Designing a nanobody against a HicA family toxin

The target is a bacterial addiction module toxin of the HicA family: MPRLPVINHKKLEKVLKNLGFEEIRQKGSHAFFKRFSDGKTTVVPKHNGDLGKGLLRKILNEIDLSIGELEKRLRK

The starting nanobody, numbered sequentially along its chain, is: EVQLVESGGGLVQPGGSLRLSCAASGGTISDDYMGWFRQAPGKEREFVAAIDPSEGYRAYADSVKGRFTISADNSKNTAYLQMNSLKPEDTAVYYCAKNDGKTWKDWGQGTLVTVSS

All structures and binding effects here are computed predictions rather than measurements.

Could you tell me whether the nanobody's Y33Q variant loses or gains affinity relative to the starting design? Result: It is predicted to lose affinity. In CDR1, Y33 lies against target I24, K34 and F36, and with glutamine the complex cannot be modelled reliably. A flexible, polar amide is probably a poor substitute for a flat ring on this largely nonpolar patch.

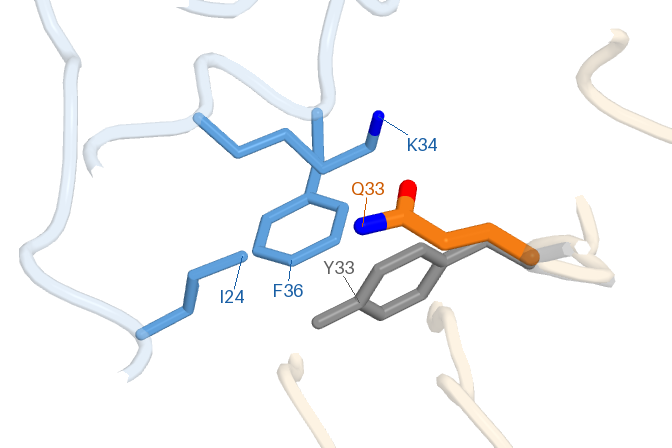
Y33Q laid onto the earlier design's pose beside target I24, K34 and F36, with the old side chain gray, the new one orange and target residues blue. Only one of the repeated predictions is pictured each time, with dashes for its possible hydrogen bonds; some don't hold up in repeat predictions, and the text doesn't count them.

Does the D32F variant hold on to the target more tightly? Result: Seemingly not; its predicted grip loosens. D32, also in CDR1, only grazes target K34, and the variant has no dependable placement. So slight a contact explains little, though a bulky ring may be hard to accommodate in this loop.

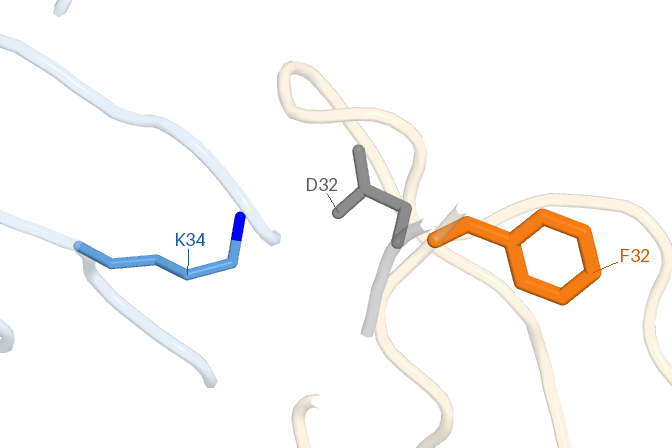
D32F laid onto the earlier design's pose, with target K34.

Verdict on E55D? Result: Detrimental, by prediction. E55 in CDR2 forms a salt bridge with target R25, and after the replacement the binding geometry is uncertain. Aspartate keeps the charge but is one carbon shorter, so it may pair poorly with the arginine while offering little nonpolar surface in return.

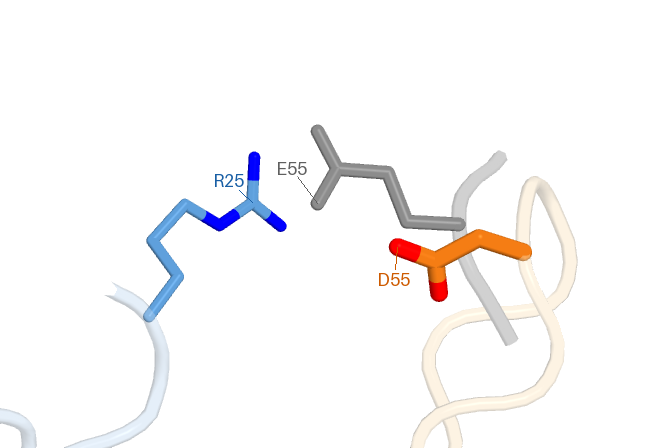
E55D shown with target R25.

Is Y57W+A59S+T103D likely to make the binder stickier toward the target? Result: No, likely less sticky in the prediction. In CDR2, Y57 hydrogen-bonds to target E22 and rests against I24 and F36, while A59 also meets F36. T103 in CDR3 just brushes target D38 and G39. No trustworthy complex emerges. Losing the tyrosine hydroxyl, adding polarity beside F36 and bringing an acid near D38 could each contribute.

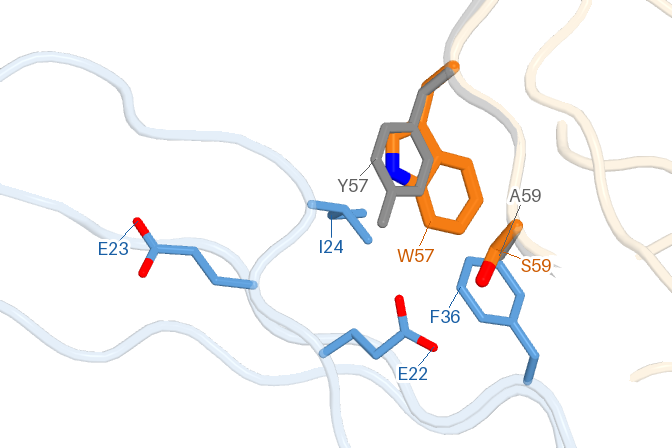
Y57W and A59S laid onto the earlier design's pose, with target E22, I24 and F36.

Suppose we drop A59G+G101L+K102H+W104L from the panel. Would we miss a better binder? Result: No; predicted binding declines. Besides removing the A59 methyl group from target F36, this variant rewrites much of CDR3. There G101 makes a backbone hydrogen bond to target T41, K102 skims D38 through K40, and W104 hydrogen-bonds to the F36 backbone while covering D38 and G39. The new arrangement is unresolved, and no single replacement can be blamed.

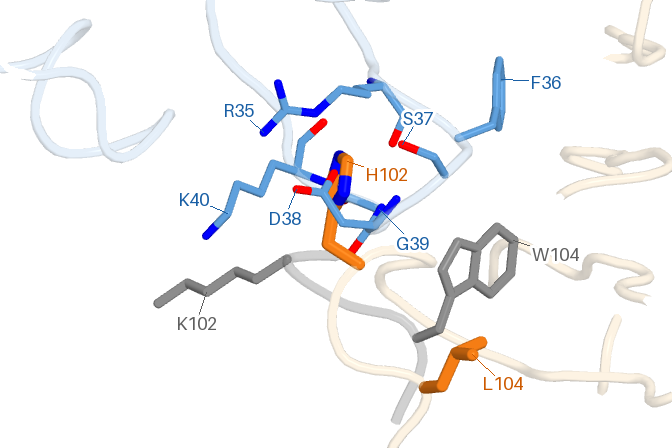
W104L and K102H laid onto the earlier design's pose, with target residues R35 through K40.

Does the N99D variant lose or gain affinity relative to the running best, still the starting design? Result: It gains predicted affinity and becomes the running best. N99 in CDR3 has only glancing contact with target K34 and G39, whereas D99 forms a salt bridge with K34. Aspartate is nearly the same shape as asparagine, so it plausibly supplies a partner for the lysine's positive charge without disturbing the fit.

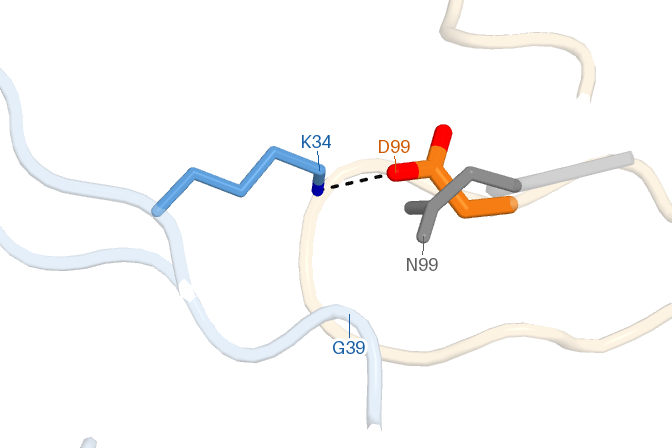
N99D shown with target K34 and G39.

Does the W104T variant grip the target more tightly? Result: Seemingly not; its predicted grip is far looser. Tryptophan here hydrogen-bonds to the backbone of target F36 and spreads over D38 and G39, and with threonine no reliable complex is found. This replacement stands alone, so it shows that the position matters. A small side chain probably cannot match the indole's reach or its broad face.

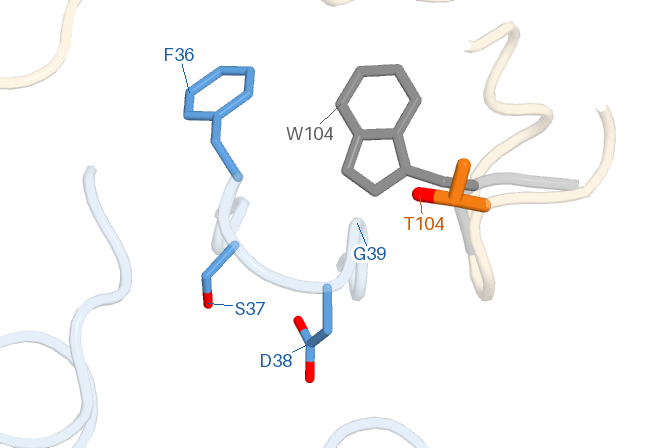
W104T laid onto the earlier design's pose, with target F36, S37, D38 and G39.

What is the verdict on T103R? Result: Neutral in the prediction, so the running best stays. One might expect arginine to pair with target D38, but it merely brushes D38 and G39, just as threonine does. An opposite charge nearby does not guarantee a salt bridge.

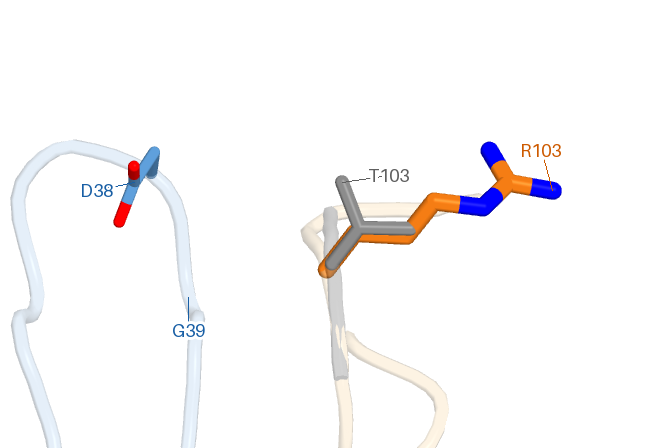
T103R shown with target D38 and G39.

Is M34V likely to make the binder stickier? Result: No, predicted binding is about unchanged, and the replacement is not kept. Neither methionine nor valine at this CDR1 position makes lasting contact with the target, and the nanobody apparently tolerates either nonpolar side chain.

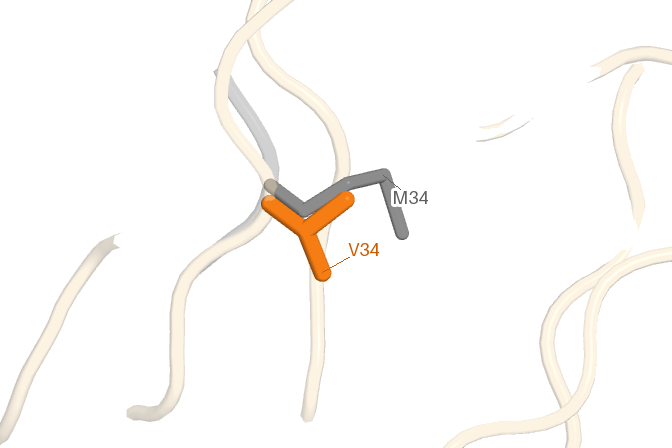
M34V, with no target residue close enough to be drawn.

If we leave Y33F+E55L+T103R off the panel, do we miss a better binder? Result: Yes; it is predicted to bind better, and all three replacements enter the running best. F33 keeps the tyrosine's contacts with target I24, K34 and F36, so the hydroxyl looks dispensable. L55 gives up the salt bridge and only grazes target R25, while R103 stays at the fringe of D38 and G39. Since T103R is neutral alone, the gain probably involves position 33, position 55 or both, but the contacts do not explain it.

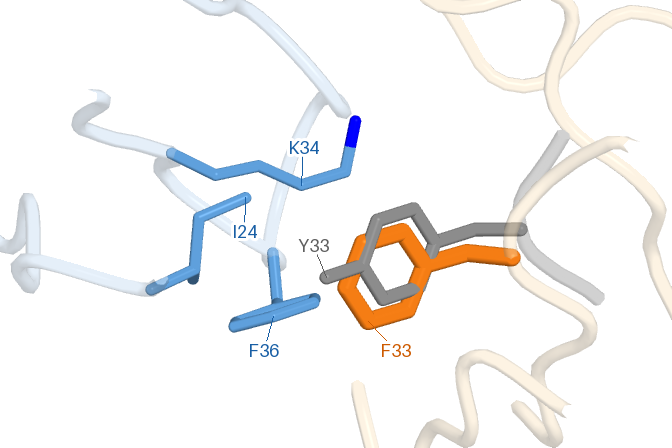
Y33F shown with target I24, K34 and F36.

Can you tell me whether D31T+P53V+G56E+D100S loses or gains affinity relative to the running best? Result: It gains affinity, as computed, and all four replacements carry forward. Position 31 is in CDR1, 53 and 56 are in CDR2, and 100 is in CDR3, yet none touches the target steadily before or after. What changes is that the binder's L55 now settles against target R25. Replacing a nearby proline and glycine may reshape CDR2 so that leucine meets the arginine's hydrocarbon stretch, though no one replacement can claim the credit.

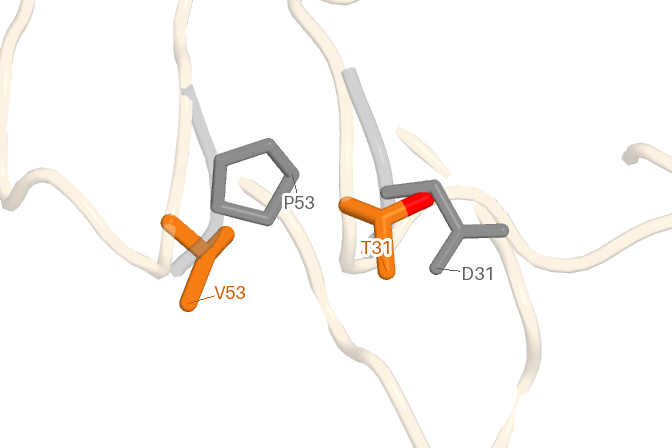
D31T and P53V, with no target residue close enough to be drawn.

Does L55W+A59W+G101L hold the target more tightly? Result: Seemingly not; the modelled grip weakens greatly. W55 loses the leucine's contact with target R25, and L101 loses the glycine's backbone hydrogen bond to T41. W59 reaches target I24 as well as F36, but the binder's Y57 loses its hold on both, along with its hydrogen bond to E22. This suggests that the large ring displaces its neighbour. Elsewhere the binder's D52 gains a salt bridge with target R25 and its K102 meets T41, evidently without making up the loss.

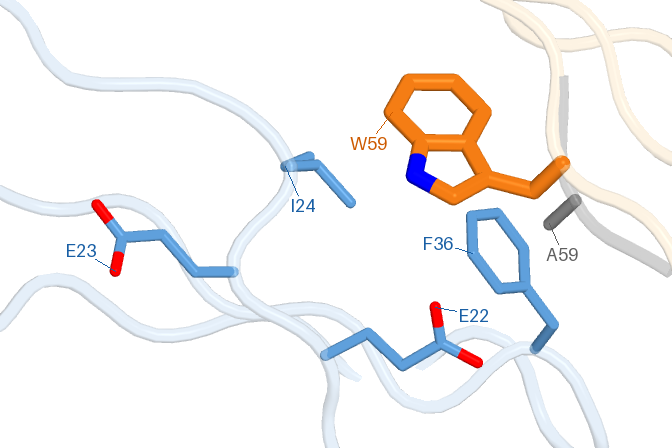
A59W shown with target E22, I24 and F36.

And the verdict on F33Y+L55E+D99L+W104Y? Result: Strongly detrimental, according to the prediction. Positions 33 and 55 return to their starting residues, leucine cannot keep the salt bridge from D99 to target K34, and tyrosine replaces the indole that bonds to the target's F36 backbone. The complex cannot be placed with confidence. The earlier single replacements make 99 and 104 likely suspects, but this variant does not separate them.

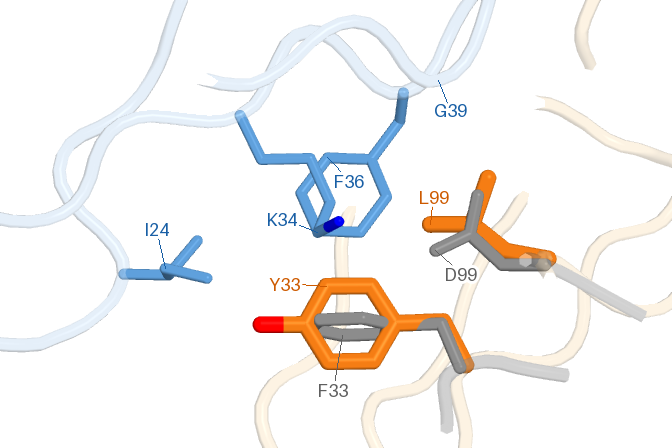
F33Y and D99L shown with target I24, K34, F36 and G39.

Is D32G likely to make the binder stickier toward the target? Result: Yes, it is predicted to be stickier, and it becomes the running best. In this design neither aspartate nor glycine at 32 has a steady target contact, so the interface offers no direct explanation. Glycine may let CDR1 adopt a more suitable shape next to F33, which would also fit the loss seen with bulky phenylalanine at 32.

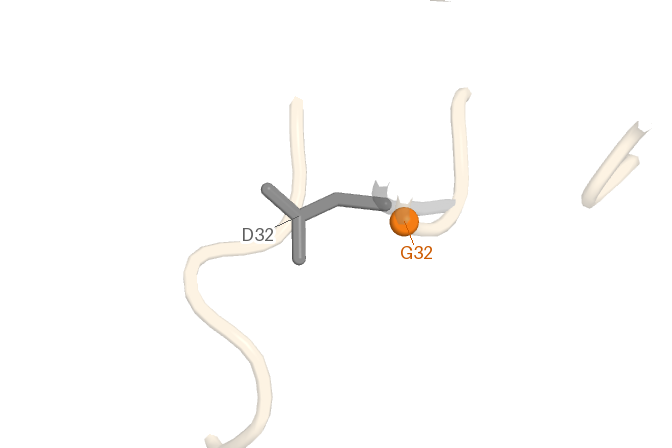
D32G, with no target residue close enough to be drawn.

Would dropping Y57F+D99R+G101S from the panel mean missing a better binder? Result: No; predicted binding falls sharply. Phenylalanine lacks the hydroxyl that Y57 offers target E22. Arginine puts a positive charge where D99 pairs with target K34, and serine may constrain the backbone through which G101 bonds to target T41. With no credible model of the complex, each remains only a possible cause.

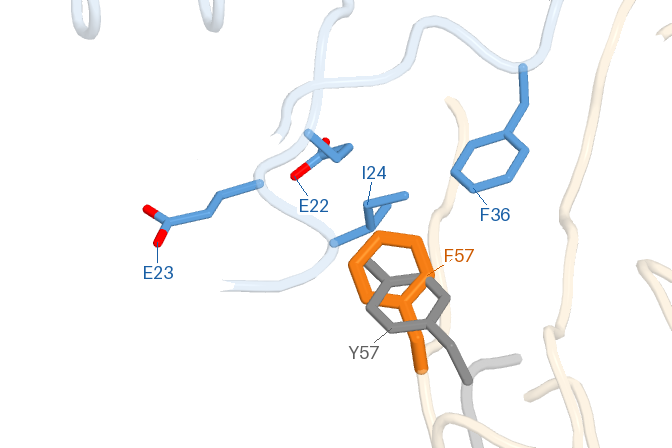
Y57F shown with target E22, I24 and F36.

Does Y57F+K102Y+W104Q lose or gain affinity against the running best? Result: It loses a great deal of predicted affinity. Again the hydroxyl facing target E22 goes. Tyrosine replaces a lysine that lightly skirts target K34 and D38 through T41, and glutamine, although able to donate a hydrogen bond, lacks the surface that W104 lays over D38 and G39. Where this variant sits is uncertain, and the loss at 104 could mask whatever Y57F does.

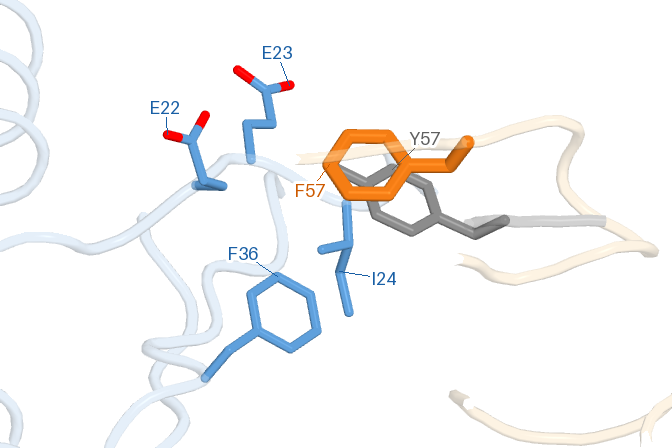
Y57F shown with target E22, I24 and F36.

Does F33Y+L55Y+A59L hold on to the target more tightly? Result: Seemingly not; its computed grip is much looser. Y33 keeps the ring's contacts with target I24, K34 and F36. Y55 barely reaches target R25, where leucine fits closely, and L59 touches target E22 as well as F36. A poorer fit at R25 and nonpolar bulk beside an acid may both cost something, though the modest contact changes do not fully explain so large a loss.

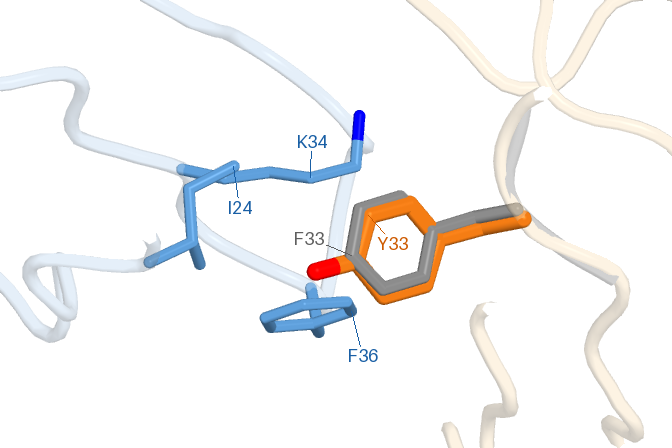
F33Y shown with target I24, K34 and F36.

The best design overall is the one completed by D32G. It carries D31T+D32G+Y33F+P53V+E55L+G56E+N99D+D100S+T103R, has a confidently modelled interface, and is predicted to bind far better than the start.

Its sequence is: EVQLVESGGGLVQPGGSLRLSCAASGGTISTGFMGWFRQAPGKEREFVAAIDVSLEYRAYADSVKGRFTISADNSKNTAYLQMNSLKPEDTAVYYCAKDSGKRWKDWGQGTLVTVSS

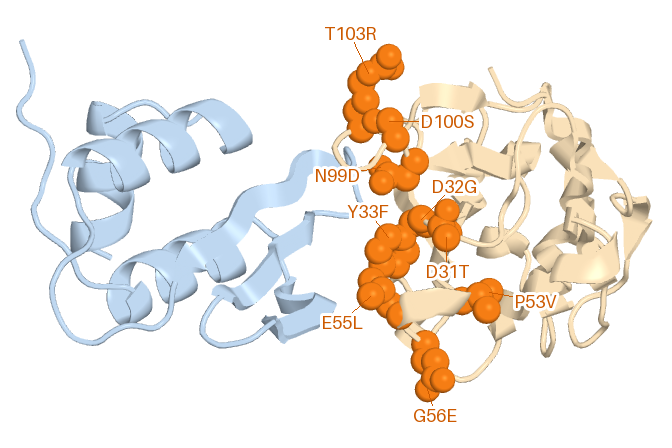
The whole final complex, with the target pale blue, the binder pale orange and side chains that differ from the start as orange spheres.

What does this target want from a binder? The predictions favor a nonpolar cradle for target F36, built from the binder's F33, framework F47, A50, Y57 and A59, with the rings at 33 and 57 also covering target I24. Around it they favor aspartate at 99 to pair with target K34, and tryptophan at 104 to bond to the F36 backbone and cover D38 and G39. The best design also keeps Y57 bonded to target E22 and G101 bonded to T41, holds A59 small, and rests L55 against R25, though the evidence for these choices comes from combined replacements. Away from direct contact, glycine is favored at 32.

The predictions argue against glutamine at 33, bulk at 32, aspartate at 55 and giving up the tryptophan at 104. More tentatively, they discourage large rings at 55, larger side chains at 59 or 101, and removing the acid at 99 or the hydroxyl at 57. They favor preserving the fit around target F36 and K34 while tuning the loops that support it.